# Designing a minibinder for a heme-degrading domain-containing protein

How does a small protein hold on to a surface where greasy side chains lie among charged ones? Covering the greasy parts is rewarding, but a charge cut off from water needs a polar partner. That is the problem posed here by a heme-degrading domain-containing protein from Lacrimispora sp. All the structures and effects below come from computation, not experiment.

The target sequence, possibly one domain of the protein: MEEILEKIEDLKKQQEQLVFQDFQEETAWVIGSRIREQAVEKNYPVTISITLGRRRLFYCSMPGTAPINDDWIRRKENTVYKFHKSSYEMSLYMQLKQDEIGRRYGLDCAEYAAAGGAVPLILKNSGVVGAVTVSGLAENEDHDLVVGVIKDYLSARAVLKPDK

The starting minibinder, 82 residues long: SSSERYRESFEKSAENLQEILKDFNDKQENKIIDAFLRFFRRSSSFFFGSGGSFSSSNEYGYDFFNKEDMKKFVEETLERYR

Folding the sequences together gives this model.
Amino acid sequence: MEEILEKIEDLKKQQEQLVFQDFQEETAWVIGSRIREQAVEKNYPVTISITLGRRRLFYCSMPGTAPINDDWIRRKENTVYKFHKSSYEMSLYMQLKQDEIGRRYGLDCAEYAAAGGAVPLILKNSGVVGAVTVSGLAENEDHDLVVGVIKDYLSARAVLKPDK
Amino acid sequence: SSSERYRESFEKSAENLQEILKDFNDKQENKIIDAFLRFFRRSSSFFFGSGGSFSSSNEYGYDFFNKEDMKKFVEETLERYR
Repeated sequence: MEEILEKIEDLKKQQEQLVFQDFQEETAWVIGSRIREQAVEKNYPVTISITLGRRRLFYCSMPGTAPINDDWIRRKENTVYKFHKSSYEMSLYMQLKQDEIGRRYGLDCAEYAAAGGAVPLILKNSGVVGAVTVSGLAENEDHDLVVGVIKDYLSARAVLKPDK
Repeated sequence: SSSERYRESFEKSAENLQEILKDFNDKQENKIIDAFLRFFRRSSSFFFGSGGSFSSSNEYGYDFFNKEDMKKFVEETLERYR
């Protein structure tokens, strides 16, 4: 109970640090390709999706995945767009409340998943405008893979174009 | 180590790129930055396949340690996205 609350607070703070100054089609390719490269290196069976305003800018299925992973991608992504929170934060919140996302919010459980792996794509001054999503690992690992790549991208970008 | 070598190469290339970026607007800078991050990422593994060493002066791509090659890269990148 107290441990879940602390993790949820950690995820909220994490999300505040994952803010893009700009996001273009090539940005999605850079991030998606770097997620794929880590998946190749670690032999991870993941599906990767990046959408901006529901427009699909990157999609890739690695060996070892199955069509069910496409359903997980859609369901996790829908949670991000509905709540403007990561699907991992929503998973922990459902655990805290001992509830299910469909029952609690009157949503179709076939179309939403409170399971880690989808992360809000946040633009400065615009809020949540998209989602970066992975499916195929344990929910915390799906989430951490996405966040790790976004953090590395933002750090490299800050070196090249420091914020004012 | 390979991680340290990658970081040093990134930092050196970044200095040359930042100098050039001063002459461009934000939209152009963002396109150039993402193109660089796409190209540089691949070069740490791709350019050092079976035969090459990682260096901006090797025969597989732009010499990002050379300011004229960096300028050429930037000009070609913007031409592609015009």

The binder's first helix meets target A156, V159 and L160. Its second helix also touches L160, and reaches Y153 and charged target residues such as E26, R34, E37 and K161. Each step mutates the baseline, meaning the best design so far. All mutations are in the binder.

## 1. E29Y/F36L/R41Y/Y81R

Binder E29 forms a salt bridge with target K161, and F36 rests on target L160. Binder R41 pairs with target E37 but lies near the like-charged target R34, while binder Y81 grazes target E26. What do these mutations do to complex formation?

It is predicted to be disfavoured, so the starting design remains the baseline. Binder Y29 hydrogen-bonds to the backbone of target L160, and Y41 covers target V30 and R34 and bonds to D152. Both salt bridges are gone, however, which may outweigh those gains.

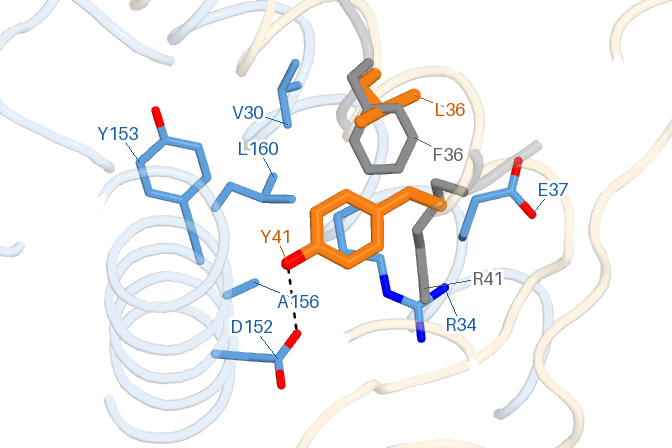
R41Y and F36L near target V30, R34, D152 and L160, with old side chains gray, new ones orange and target residues blue. Throughout, dashed lines are the polar contacts of just the one model drawn; only those that persist from model to model count as bonds in the text.

## 2. Y6R/F10L/A14N

Binder F10 lies across target A156, V159 and L160. Binder A14 brushes the last two, and Y6 brushes target R34. Would these mutations tighten or loosen the grip?

They are predicted to loosen it greatly, and no reliable complex emerges. A smaller side chain at 10 and a polar one at 14 probably suit this greasy patch poorly.

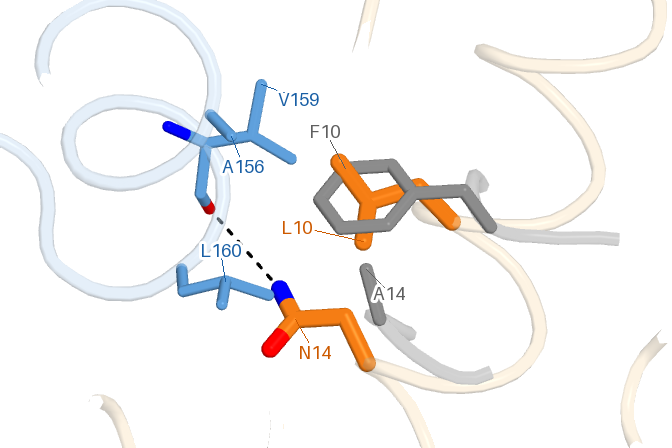
F10L and A14N beside target A156, V159 and L160.

## 3. L17F/E29M/K31L/A35V

Besides the E29 salt bridge, this step changes binder L17, K31 and A35, which lightly touch target L160, Q24 and E26, respectively. Should it be avoided?

Yes, predicted binding drops. Binder F17 settles on target L160, V35 on target E26, and M29 on target K161 and P162. But K161 loses its polar bonds to binder residues 26, 29 and 30, and extra packing seems a poor substitute.

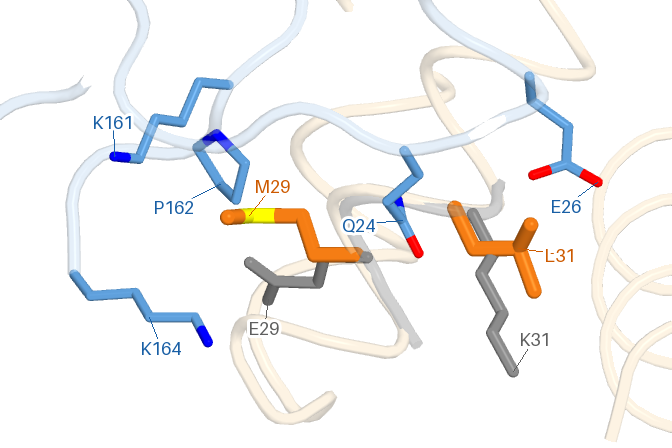
E29M and K31L with target Q24, E26, K161 and P162.

## 4. E29M/K31V/L37R

Binder L37 sits against target Y153 and L160, and its backbone bonds to target R34. Binder E29 holds target K161, and K31 skims target Q24. Is this variant's binding stronger or weaker?

Much weaker, by prediction, with no trustworthy placement on the target. Arginine at 37 would bring a charge onto a nonpolar surface flanked by target arginines, a likely contributor.

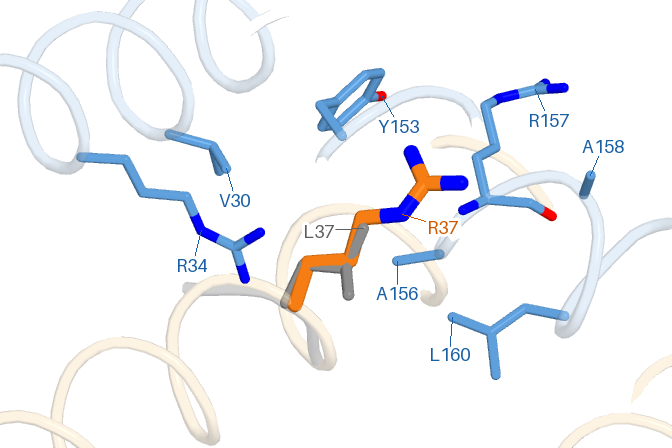
L37R, overlaid on the baseline pose, near target R34, Y153, R157 and L160.

## 5. I33L/F36I/L37Y/R41L

Binder I33, F36 and L37 all press on target L160, with I33 also reaching target K161. Binder R41 pairs with target E37. How does complex formation respond?

It is predicted to be strongly disfavoured, and the binder finds no convincing pose. Reshaping three neighbours at once may spoil the fit around target L160, even though all remain largely hydrophobic.

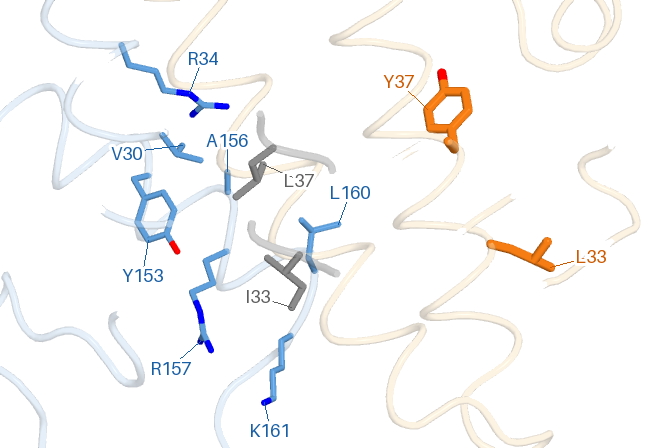
L37Y and I33L, overlaid on the baseline pose, near target Y153, L160 and K161.

## 6. E29W/K31N/D34T/R38W

Binder D34 hydrogen-bonds to target T27 and Y153, while R38 pairs with target E26 and leans on W29. Binder E29 and K31 meet target K161 and Q24. Does the grip tighten or loosen?

The modelled grip loosens. Binder T34 bonds to target R157 in place of its old partners, and the new tryptophans pack on target K161, W29 and S33. The salt bridges from positions 26, 29 and 38 vanish, which plausibly explains the decline.

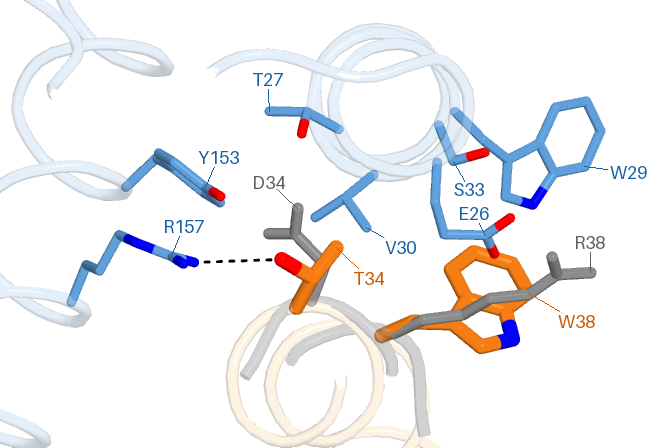
D34T and R38W among target E26, T27, W29, S33, Y153 and R157.

## 7. L17Y/K31R/L37M

Binder L17 and K31 make only glancing contact with target L160 and Q24, whereas L37 lies firmly on target Y153 and L160. Are these mutations best avoided?

Yes, computed binding falls sharply, and no dependable complex forms. Position 37 may be sensitive to shape as well as greasiness, but the contacts do not reveal the cause.

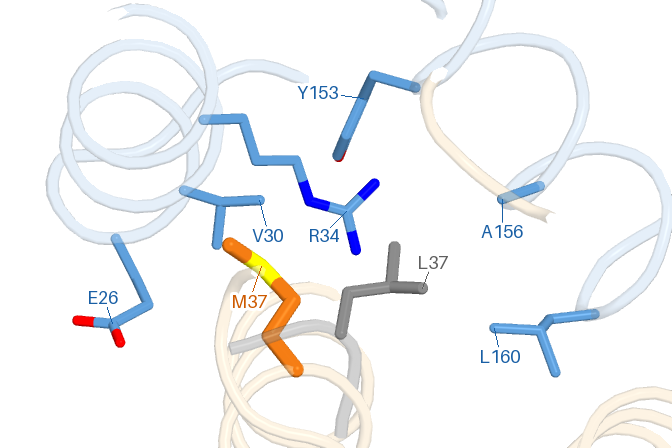
L37M, overlaid on the baseline pose, near target V30, Y153, A156 and L160.

## 8. L21M/D26V/K31P

Binder D26 forms a salt bridge with target K161, while L21 and K31 sit at the fringes of target L160 and Q24. Which word fits this variant's binding, stronger or weaker?

Weaker, and the predicted loss is large, leaving the pose uncertain. Valine cannot pair with lysine, and proline, which lacks a backbone NH, may disrupt the binder's second helix.

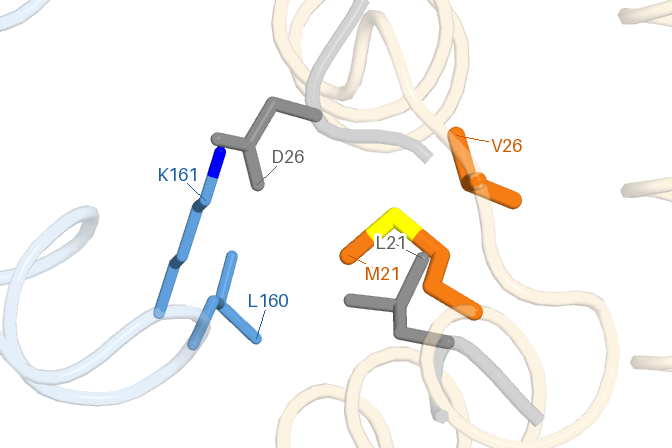
D26V and L21M, overlaid on the baseline pose, beside target L160 and K161.

## 9. E29V/N30Q/R41K/Y81I

Binder N30 hydrogen-bonds to target D22, R157 and K161. Binder E29 and R41 pair with target K161 and E37, and Y81 just reaches target E26. Is complex formation helped or hindered?

It is predicted to be heavily hindered. The longer binder Q30 bonds to target Y153 and R157, giving up its bonds to D22 and K161. Neither V29 nor K41 makes a salt bridge, so several polar losses probably add up.

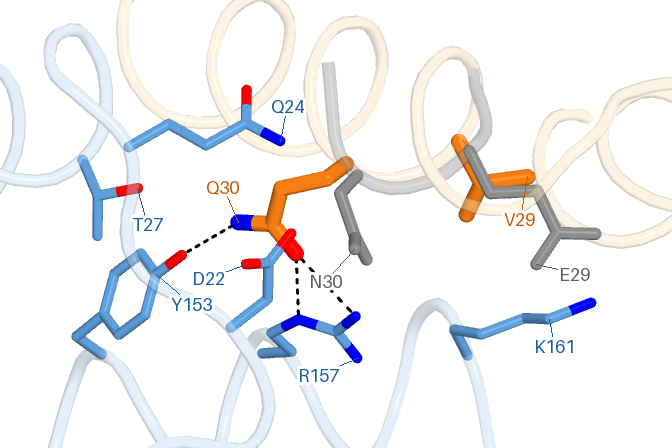
N30Q and E29V with target D22, Q24, Y153, R157 and K161.

## 10. A14Q/E29Q/F36P/R41G

Binder A14 and F36 face target L160, while E29 and R41 carry salt bridges to target K161 and E37. Will the hold be tighter or looser?

Far looser, the prediction says, with no credible docked structure. Proline and glycine both tend to destabilize helices, and two charge pairs are removed as well, so any of these could contribute.

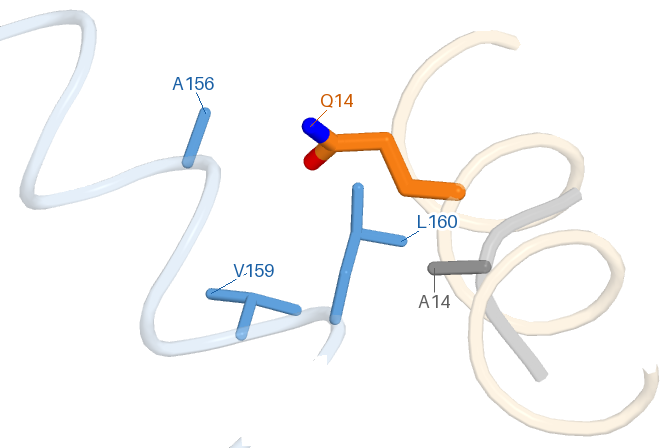
A14Q, overlaid on the baseline pose, facing target A156, V159 and L160.

## 11. K31Y/L37I/R41F/G49K

Binder L37 rests on target Y153 and L160, and R41 lies between target R34 and E37. Binder K31 grazes target Q24, and G49 has no lasting contact. Should this set be avoided?

No, it boosts predicted binding and becomes the baseline. Binder I37 touches target Y153, A156, R157 and L160, and F41 spreads over target V30, R34, D152 and Y153. Binder Y31 packs on target E26, while K49 hardly reaches the target. Binder R38 switches its salt bridge from target E26 to E37.

Broader packing and relief of the arginine repulsion probably help, with R38 taking over the partner that R41 leaves. No single mutation can be credited, and another aromatic at 41 was part of the losing set in step 1.

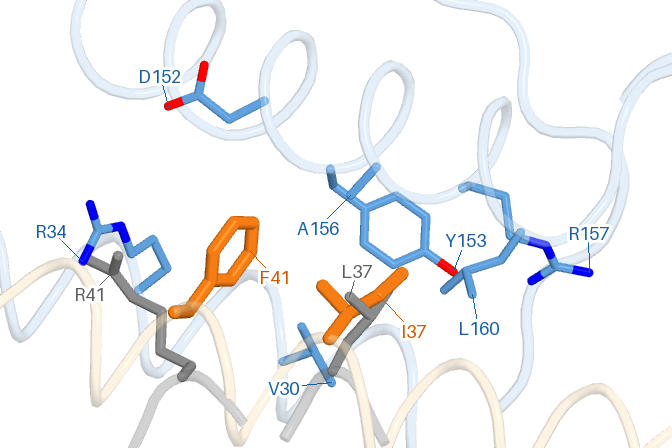
L37I and R41F among target V30, R34, D152, Y153, A156, R157 and L160.

## 12. Q18I/R38E/R42K

Binder Q18 bonds to the backbone of target V159 and L160. Binder R38 now lies on target V30 and S33 and pairs with E37, which binder R42 brushes. Is binding stronger or weaker?

It is predicted to be much weaker, without a reliable pose. The charge reversal at 38 is a reasonable suspect, since it would turn attraction to target E37 into repulsion.

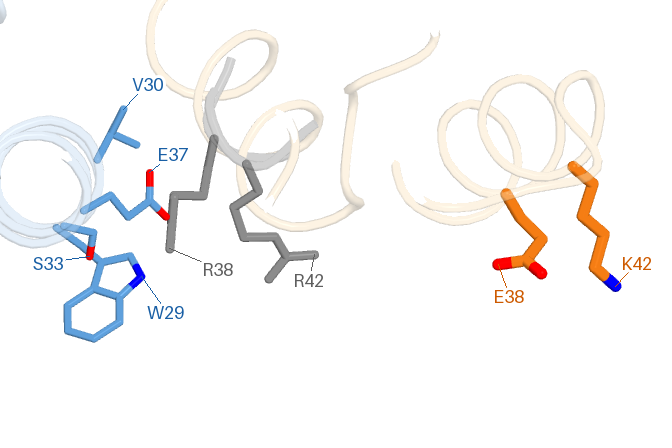
R38E and R42K, overlaid on the baseline pose, near target V30, S33 and E37.

## 13. E11Q/D26S/F36I

Binder F36 packs against target L160, while E11 and D26 only skim target V159 and K161. What happens to complex formation?

It is predicted to be disfavoured. Binder I36 still meets target L160, but Q11 and S26 make no lasting contact. Binder F10 leaves target A156, and N30 loses its bond to target K161. Despite some new packing elsewhere, the smaller side chain at 36 or the lost charge at 26 may unsettle the fit.

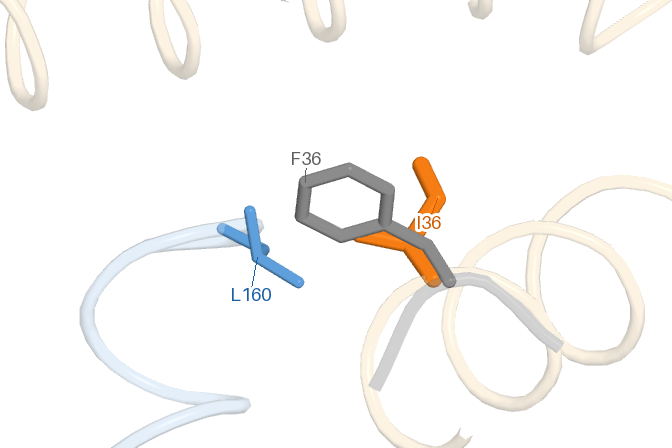
F36I beside target L160.

## 14. K27H/D34H/I37N

Binder D34 bonds to target Y153 and to both the side chain and backbone of T27. Binder I37 covers the patch around target Y153 and L160, and K27 grazes target Q24. Would the grip tighten or loosen?

It is expected to loosen severely, and no convincing complex appears. Histidine is unlikely to reproduce the aspartate's hydrogen bonds, and asparagine puts a polar group on a greasy surface.

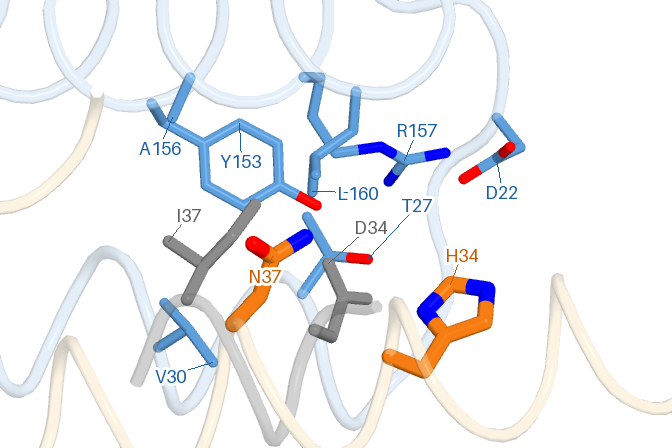
D34H and I37N near target T27, V30, Y153, A156 and L160.

## 15. S2K/E15A/Q18I

Binder S2 and E15 have no steady contact with the target, while Q18 bonds to the backbone of target V159 and L160. Are these mutations ones to avoid?

No, predicted binding improves, and this variant is the new baseline. Binder I18 trades those bonds for packing on target L160, and binder L17 closes in on the same leucine. K2 and A15 stay clear of the target, so fuller burial of L160 is the likeliest reason, though alanine may also steady the helix. Q18I appeared in step 12 too, which suggests that its companions caused that loss.

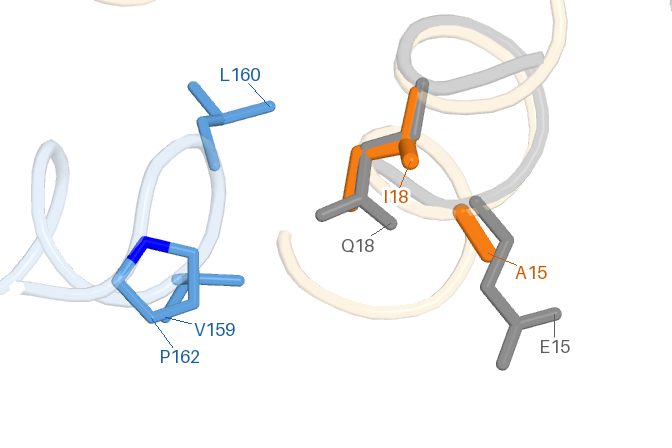
Q18I and E15A near target V159, L160 and P162.

## 16. L17I/Y31F/F36Y/R38Q

Binder L17 and F36 lie on target L160, Y31 lies on target E26, and R38 pairs with target E37. Stronger binding or weaker?

Weaker, as modelled, so the baseline stands. Binder F31 and Y36 keep their predecessors' contacts, but I17 and A14 ease away from target L160. Binder Q38 touches target V30 without a salt bridge. Thinner packing and the missing charge pair probably both matter.

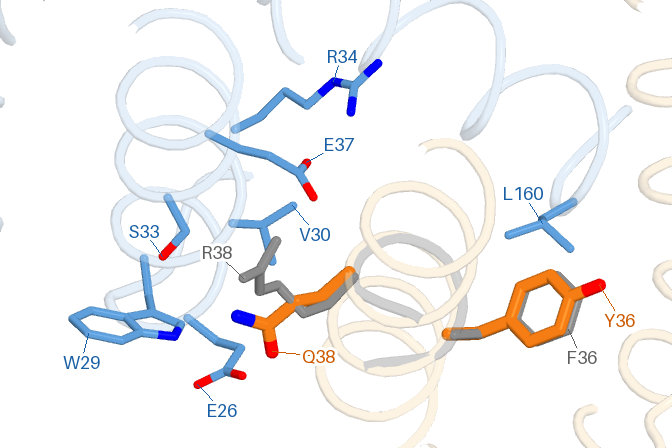
R38Q and F36Y with target V30, S33, E37 and L160.

## The best design

The design from step 15 is best overall, carrying S2K/E15A/Q18I/K31Y/L37I/R41F/G49K. It is predicted to bind far better than the starting design, and its interface is modelled with confidence.

Its sequence: SKSERYRESFEKSAANLIEILKDFNDKQENYIIDAFIRFFFRSSSFFFKSGGSFSSSNEYGYDFFNKEDMKKFVEETLERYR

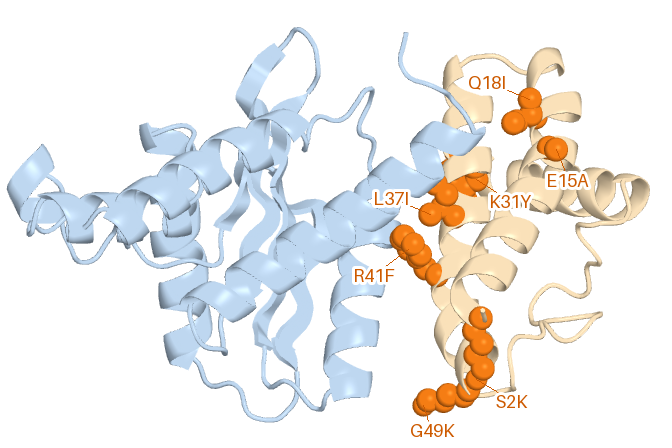
The whole final complex, with the target pale blue, the binder pale orange and side chains that differ from the start as orange spheres.

## What this target wants

The predictions favour a hydrophobic cluster around target L160, built from binder F10, A14, L17, I18, I33, F36 and I37. Beside it, they favour a phenylalanine at 41, spanning target V30, R34 and Y153, and a tyrosine at 31 against target E26.

They also favour keeping specific polar partners: binder E29 for target K161, N30 for target R157 and K161, D34 for target T27 and Y153, and R38 for target E37.

Because mutations came in groups, warnings about single positions are inferences. The predictions argue against swapping those polar partners for greasy bulk, shrinking F10 or F36, putting a polar or charged side chain at 37 or an acid at 38, and placing proline in the second helix.